The site addressed on this TIGR02453 family protein from Flavobacteriaceae posed a mixed chemical problem. Its helices presented aromatic and aliphatic side chains, which are best buried, alongside charged and polar groups, which need either water or a hydrogen-bonding partner. A 91-residue minibinder had to accommodate both. All structures and outcomes described here were computed predictions, and none was measured in a laboratory.

Target sequence: MAGGFFEPNKEDLFRIRKEFEIDASEIRKILNEKEFKKTFGNLLQTNAVKSAPKGFDKDHENIDLIKLKSFVVKRSYTNEEVLSEDFAETLVQHYKQLRLFFDYMSSVLTTDLNGVSLLDDL

Starting binder: SEIKEDFFKIENHDVYIKIKKEVADGYLGLKIYIGGRYFAPLNKIINGISSEELDRIIDRILKELEKEYNAKVKLISREIYEKYEEYVKSR

The predicted pose of the binder on its target:
Amino acid sequence: MAGGFFEPNKEDLFRIRKEFEIDASEIRKILNEKEFKKTFGNLLQTNAVKSAPKGFDKDHENIDLIKLKSFVVKRSYTNEEVLSEDFAETLVQHYKQLRLFFDYMSSVLTTDLNGVSLLDDL
Amino acid sequence: SEIKEDFFKIENHDVYIKIKKEVADGYLGLKIYIGGRYFAPLNKIINGISSEELDRIIDRILKELEKEYNAKVKLISREIYEKYEEYVKSR
């Protein structure tokens, strides 16, 4: 199972990076939650910029998150796990954990930097 | 190889499901997409089960989603799913 934001567009990536520059406490809470971390481990690091993206401080306390170009977690299943009688329950529980991460990121992308909804006309 | 795609919606929720099953010589493949923003591909399933056993695994997953949402999972057309997918991708 893999989920997240594989290639956010330029505007979305900037909004995500600004959020983490201002306040990364909620994303760190989600990623470090016991069951989430046991299931998914850490964010994939394969697509990070070398130092800092343009407009961001390389020495910022959250540079580890700001330098990423994708925000993805992954869990691989063995064939034995897929064939187990509890696989369906396990998969849905992992999906539920993944939803918390995804709902946070979606919240970031649907609000401005002051937390005001971009979807107010609904 | 033979590829089958089935599409579902969870009643009373804005949650759409795509199930992609591949039947190939030497393996079965399964990919499951839930909510359009979650790409949860499953790996190839190597020899050891039939296509019918895989269908039963899929059915159990759909039933488990019904339990999670307390709602029925209903088959929908590809056209309906694709309209949803375009909406999600435009955000």
């Amino acid at each position: 199972m893999a989920g997240g934001f594989f290639e956010p567009n330029k505007e979305d990536l900037f909004r995500i990076r600004k959020e983490f520059e201002i306040d990364a406490s909620e994303i760190r809470k989600i990623l470090n939650e016991k069951e989430f971390k046991k299931t998914f481990g850490n964010l994939l690091q394969t697509n990070a910029v070398k130092s800092a993206p343009k407009g961001f401080d390389k020495d910022h306390e959250n540079i580890d998150l700001i330098k990423l170009k994708s925000f993805v977690v992954k869990r691989s299943y063995t064939n034995e796990e897929v064939l187990s009688e509890d696989f369906a329950e396990t998969l849905v529980q992992h999906y539920k954990q993944l939803r918390l991460f995804f709902d946070y990121m979606s919240s970031v992308l649907t609000t401005d930097l002051n937390g005001v909804s971009l979807l107010d006309d609904l | 190889s033979e590829i089958k795609e089935d599409f579902f919606k969870i009643e009373n929720h804005d949650v759409y499901i795509k199930i992609k099953k591949e039947v190939a010589d030497g393996y079965l493949g399964l990919k499951i997409y839930i909510g359009g923003r979650y790409f949860a591909p499953l790996n190839k399933i190597i020899n050891g089960i039939s296509s019918e056993e895989l269908d039963r695994i899929i059915d159990r997953i759909l039933k488990e989603l019904e339990k999670e949402y307390n709602a029925k999972v209903k088959l929908i057309s590809r056209e309906i799913y694709e309209k949803y997918e375009e909406y999600v991708k435009s955000r």

In the starting model, binder helix 1 lay against the target from E85 to R99, with I57, I61 and L65 supplying nonpolar contacts. Binder I34 (strand 3) met target Y95, while R37 and I46 (strand 4) met target F102 and N79, respectively. Every substitution was made in the binder, and each step was compared with the baseline, the best design up to that point.

## Step 1: I34Q and Y38F

Together, I34Q and Y38F gave a predicted gain. On strand 3, I34 had packed against target Y95, whereas Q34 hydrogen-bonded to it and lay against target R99. On strand 4, Y38 had lacked a stable contact, but F38 settled against target Y95, L98 and F102. Binder K44 also gained hydrogen bonds to target N79 and the Y77 backbone. An amide plausibly suited the polar groups, and a ring without a hydroxyl the greasy patch. Both substitutions entered the baseline.

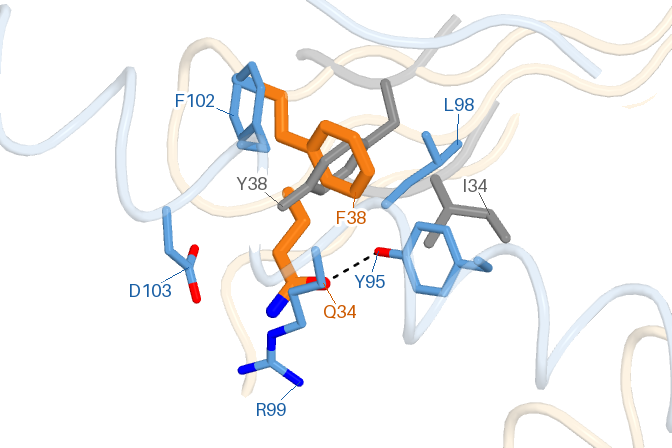
Y38F and I34Q near target Y95, L98, R99, F102 and D103, with old side chains in gray, new ones in orange and target residues in blue. Each close-up shows one of several predicted models, with close polar atoms joined by dashes; a bond that most other predictions lack is treated as absent in the text.

## Step 2: L30I and F39G

The ranking was essentially unchanged by L30I with F39G. Position 30, on strand 3, only grazed the target with either side chain. On strand 4, F39 had rested on target F6, and G39 kept only marginal contacts. Binder F38 newly reached target G4, perhaps offsetting the missing ring. The baseline was retained.

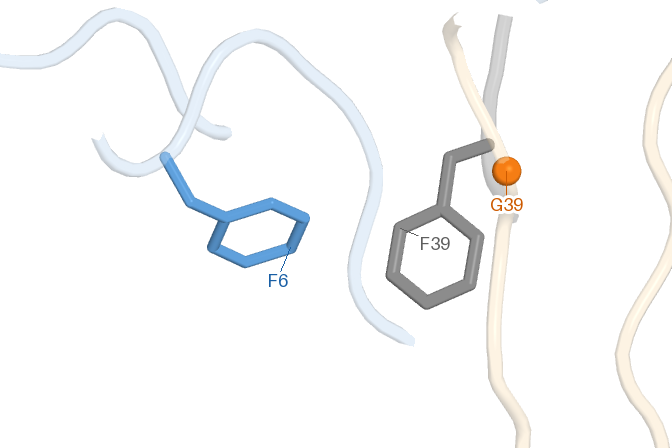
F39G beside target F6.

## Step 3: Q34V

Q34V was predicted to bind worse and was dropped. Valine packed against target Y95 but lost the glutamine's hydrogen bond to it and the contact with target R99. This suggested that position 34 was better served by a longer, polar side chain than by a short hydrocarbon.

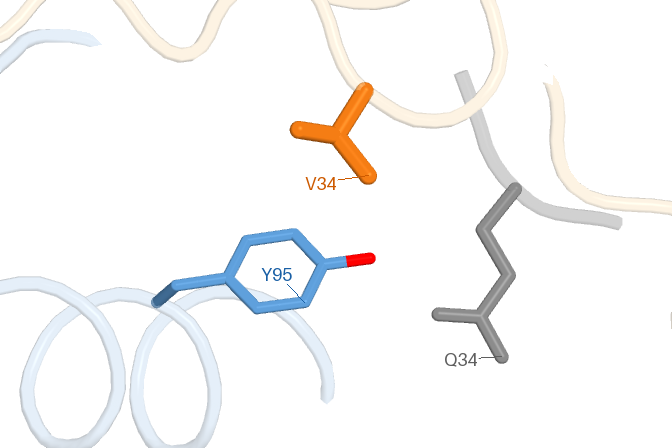
Q34V near target Y95, with the old binder laid onto the new pose.

## Step 4: F38Y and I46Y

With F38Y and I46Y, the modelled interface deteriorated. Y38 merely brushed target F102, giving up the packing of F38 on target Y95, L98 and F102. Further along strand 4, Y46 kept the isoleucine's contact with target V82 but not N79, and binder K44 lost its hydrogen bond to that asparagine. Either a poorly accommodated hydroxyl at 38 or extra bulk at 46 could have been responsible. Neither was kept.

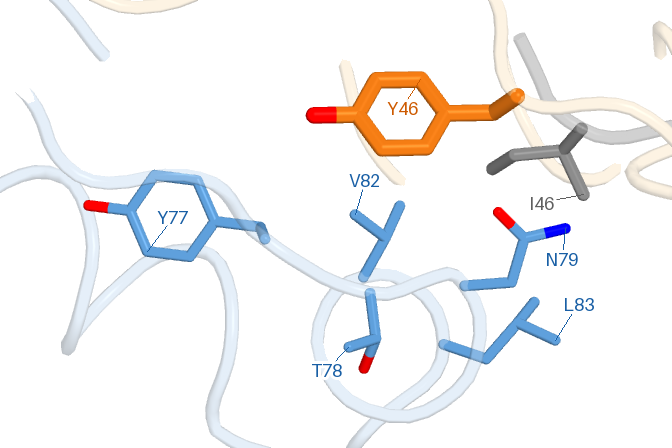
I46Y with target Y77, T78, N79, V82 and L83.

## Step 5: R37H

R37H left the ranking about level and was not adopted. Histidine preserved the arginine's packing on target F102 but not its salt bridge to target D12. That ion pair apparently added little, as is common where water competes for both charges.

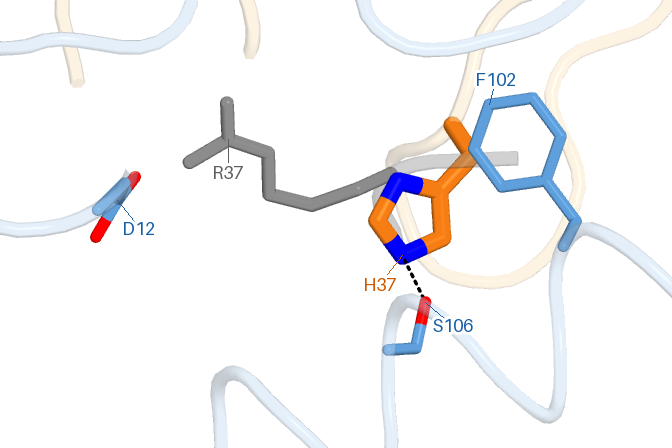
R37H with target D12, F102 and S106.

## Step 6: Y69R

Y69R produced a large predicted loss and was discarded. Y69, on helix 1, had both packed against and hydrogen-bonded to target Y95. Arginine made no lasting contact, and the binder shifted, losing the I32 packing and Q34 hydrogen bond to that same tyrosine. A flexible cation was probably a poor replacement for a ring here, particularly near the positively charged target R99.

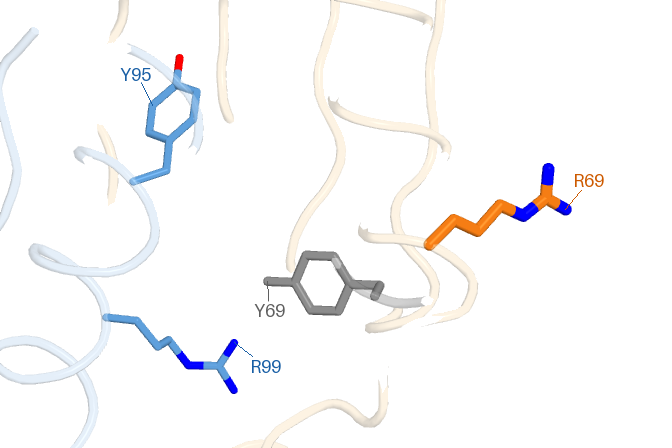
Y69R near target Y95 and R99.

## Step 7: H13K and N47K

The design carrying H13K and N47K ranked higher and became the baseline. Neither loop position held a steady target contact before or after. Elsewhere, binder A40 gained packing on target M1 and a backbone hydrogen bond to target Y95, while Q34 and Y69 lost their hydrogen bonds to that tyrosine. The contacts did not explain the gain, and neither lysine could be credited alone.

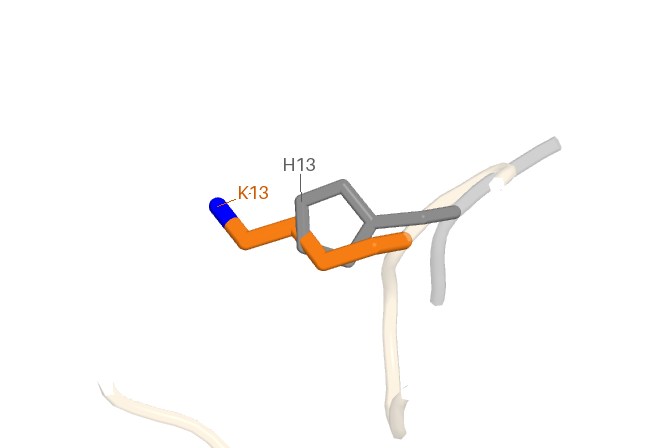
H13K, with no target residue close enough to be drawn.

## Step 8: F38Y and L65H

Combining F38Y with L65H was expected to reduce affinity, so the baseline stood. F38 had by now been modelled against target F5, F102, M105, S106 and L109, and tyrosine kept all but L109. On helix 1, H65 touched target V92 as leucine had. Both substitutions put polar atoms against largely nonpolar surface, a possible desolvation cost that could not be assigned to either one.

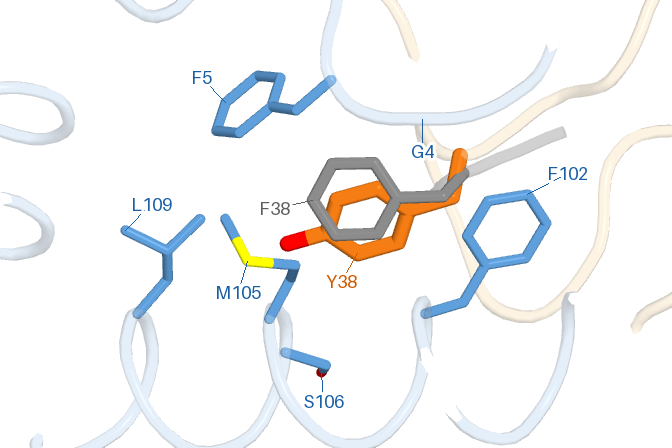
F38Y among target G4, F5, F102, M105, S106 and L109.

## Step 9: R60V

R60V ranked far lower and was rejected. R60, on helix 1, had only skimmed target S84, E85 and A88, while valine packed on A88. Binder A40 and E53 lost contact with target M1 and L83, respectively. These changes hardly accounted for so large an effect. Valine's low helix propensity, or the removal of a positive charge near target E85, may have contributed.

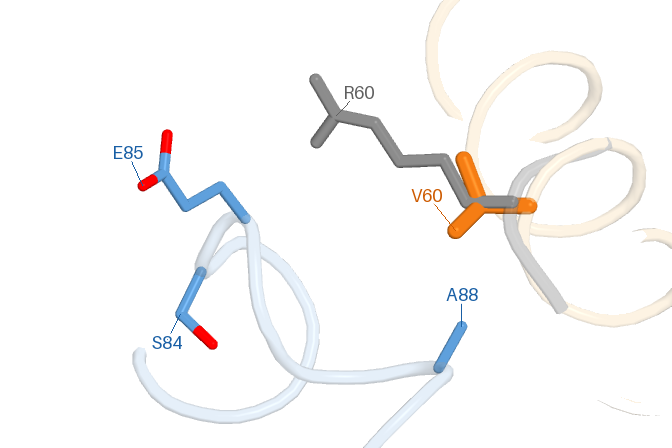
R60V near target S84, E85 and A88.

## Step 10: K44F

A large predicted loss followed K44F, which was not kept. The strand 4 lysine had hydrogen-bonded to target N79 and the Y77 backbone while packing on N79 and V82. Phenylalanine exchanged all of this for contact with target F87. Aromatic packing apparently could not replace a side chain combining a nonpolar stem with a hydrogen-bond donor at its tip.

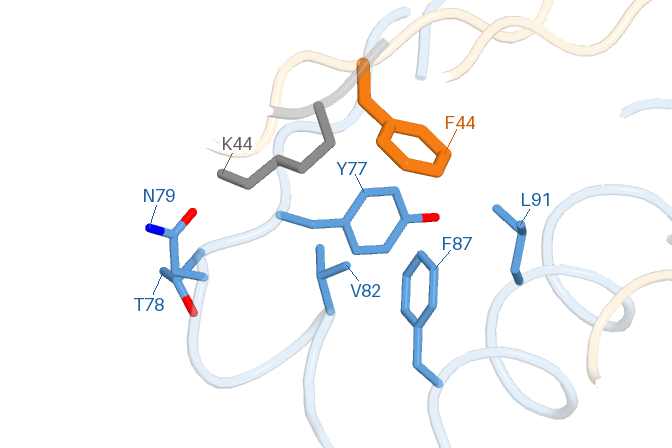
K44F with target Y77, T78, N79, V82, F87 and L91.

## Step 11: A40G

The modelled interface deteriorated with A40G, and alanine was retained. This strand 4 residue had packed on target M1 and made a backbone hydrogen bond to target Y95. Glycine held neither, and binder F38 lost contact with target F102. Removing the methyl group probably reduced packing and loosened the strand.

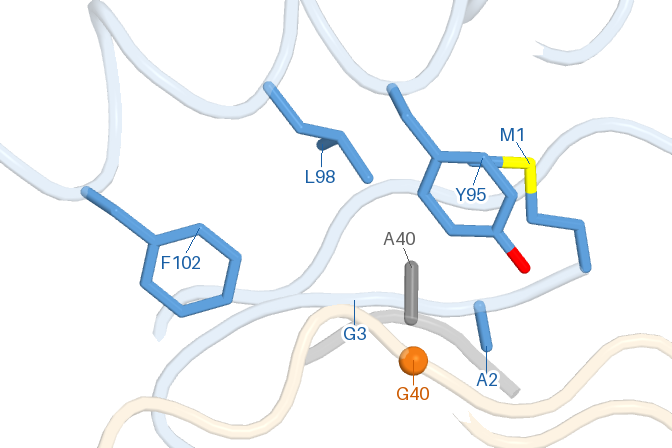
A40G with target M1, A2, G3, Y95, L98 and F102.

## Step 12: L30F and L42F

L30F with L42F was predicted to bind worse, and both leucines stayed. L30 had been packing on target Y95, but F30 found no stable partner. On strand 4, F42 reached the same target residues as leucine (M1, Y77, F87 and L91), while binder A40 lost M1. The larger rings thus brought no new partners, although their separate effects were unresolved.

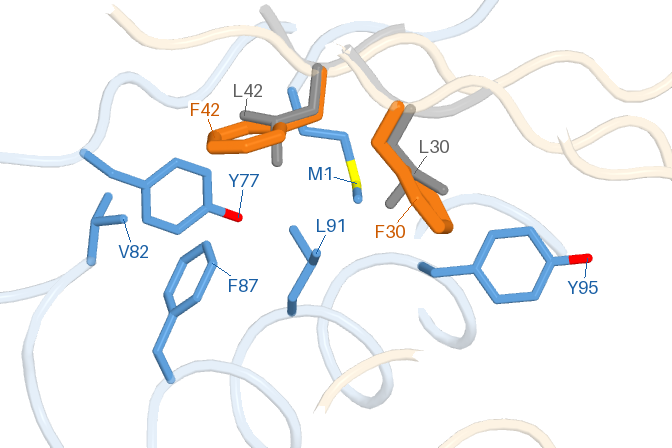
L42F and L30F with target M1, Y77, V82, F87, L91 and Y95.

## Step 13: L42K and K44H

Introducing L42K and K44H was expected to reduce affinity sharply, and the pair was discarded. K42 left the hydrophobic cluster that leucine had occupied and only grazed target A2. H44 packed on target Y77 and L91 but lacked the lysine's hydrogen bonds, and the binder moved. The cost of burying a charge at 42 and the shorter reach at 44 were both plausible causes.

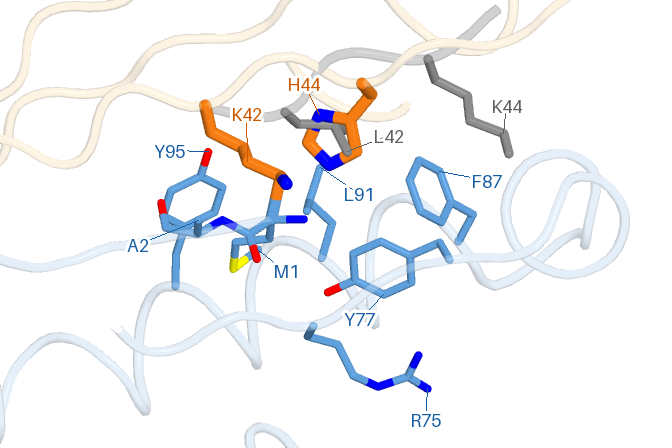
K44H and L42K with target M1, A2, R75, Y77, F87, L91 and Y95.

## Step 14: P41E

P41E improved the modelled interface and was carried forward. Proline, within strand 4, had made only glancing contacts, whereas E41 formed a backbone-to-backbone hydrogen bond with target A2. Because proline lacks an amide hydrogen, the benefit probably came from a backbone able to pair with the target's N-terminal strand, more than from the new charge. Binder Q34 also gained a hydrogen bond to target D103, although A40 lost its M1 contact and its hydrogen bond to target Y95.

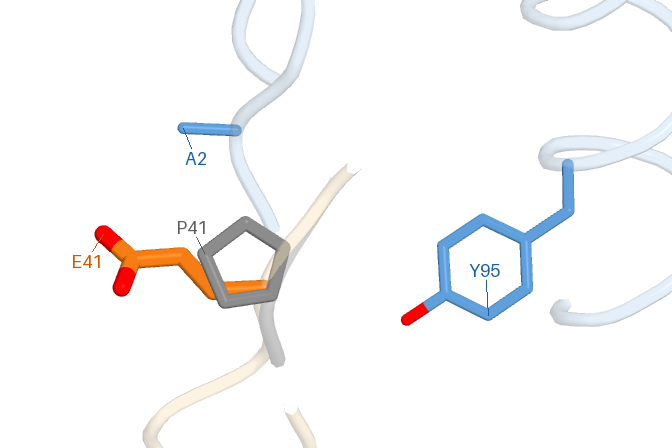
P41E beside target A2 and Y95.

## Step 15: F39M and I57P

No clear change in rank accompanied F39M with I57P, and the baseline was unchanged. Methionine reproduced the backbone hydrogen bond of F39 to target G4 and its packing on target Y95, L98, R99 and F102, suggesting that a ring was unnecessary. On helix 1, P57 largely gave up the isoleucine's contact with target F87. New contacts from binder R60, L65 and Y69 may have compensated.

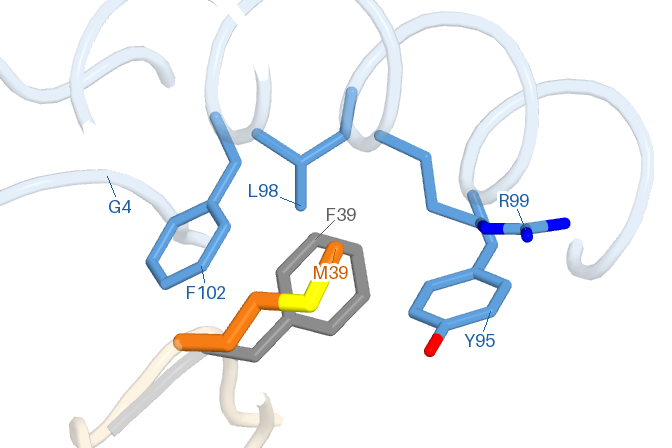
F39M with target G4, Y95, L98, R99 and F102.

## Step 16: R37H and Y69F

Paired, R37H and Y69F ranked lower and were not adopted. H37 lost the arginine's salt bridge to target D12 and its contact with L109, packing on target F5 and F102. F69 lay against target Y95 where tyrosine had met R99, and binder Q34 lost its packing on target R99 and F102. The neutral result in step 5 cast suspicion on Y69F, but that test had used an earlier baseline.

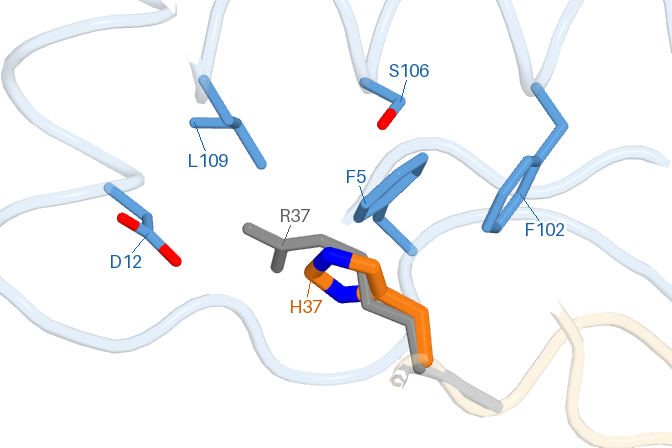
R37H with target F5, D12, F102, S106 and L109.

## Step 17: F38W

F38W brought neither a predicted gain nor a loss, so phenylalanine remained. F38 now rested on target F6, and tryptophan extended this contact to target A2, G3 and G4, while binder R37 lost target L109. The position appeared to have room for a larger ring without benefiting from it.

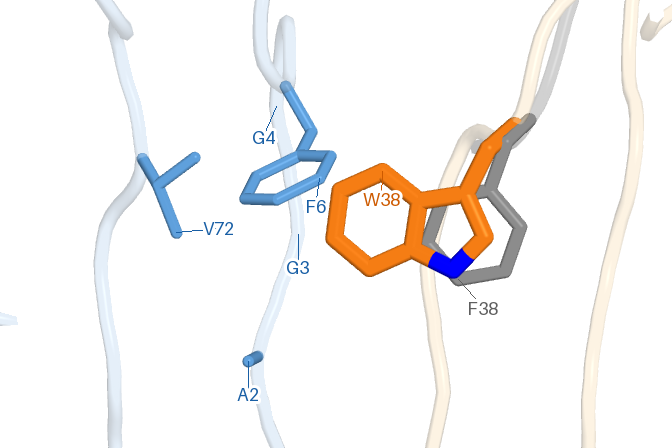
F38W with target A2, G3, G4, F6 and V72.

## The resulting design

The best design was that of step 14, carrying H13K, I34Q, Y38F, P41E and N47K. It ranked far above the starting binder, and its interface was predicted with confidence.

Final binder: SEIKEDFFKIENKDVYIKIKKEVADGYLGLKIYQGGRFFAELNKIIKGISSEELDRIIDRILKELEKEYNAKVKLISREIYEKYEEYVKSR

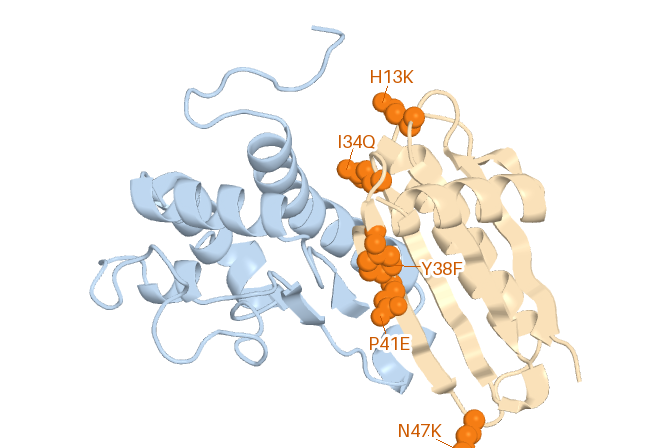
The final complex, with the target in pale blue, the binder in pale orange and side chains that differ from the start as orange spheres.

## What the predictions favored

The predictions favored a binder whose strand 4 paired with target A2 and G4 through the backbones of positions 41 and 39. Nonpolar side chains covered the adjoining surface: phenylalanine or tryptophan at 38 near target F6, phenylalanine or methionine at 39 against target Y95, L98 and F102, alanine at 40, and leucine at 42 against target M1, Y77 and F87. Binder L30 and I32 also covered target Y95, and I61 and L65 anchored helix 1 on target A88, L91 and V92.

Around this core, the models preferred glutamine at 34 near target R99 and D103, lysine at 44 for target Y77 and N79, and tyrosine at 69. They also preferred arginine to valine at 60, for unclear reasons. The choices to avoid were proline at 41, glycine at 40, valine at 34 or 60, phenylalanine at 44 and arginine at 69. Tyrosine at 38 and lysine at 42 were also suspect, although neither was tested alone.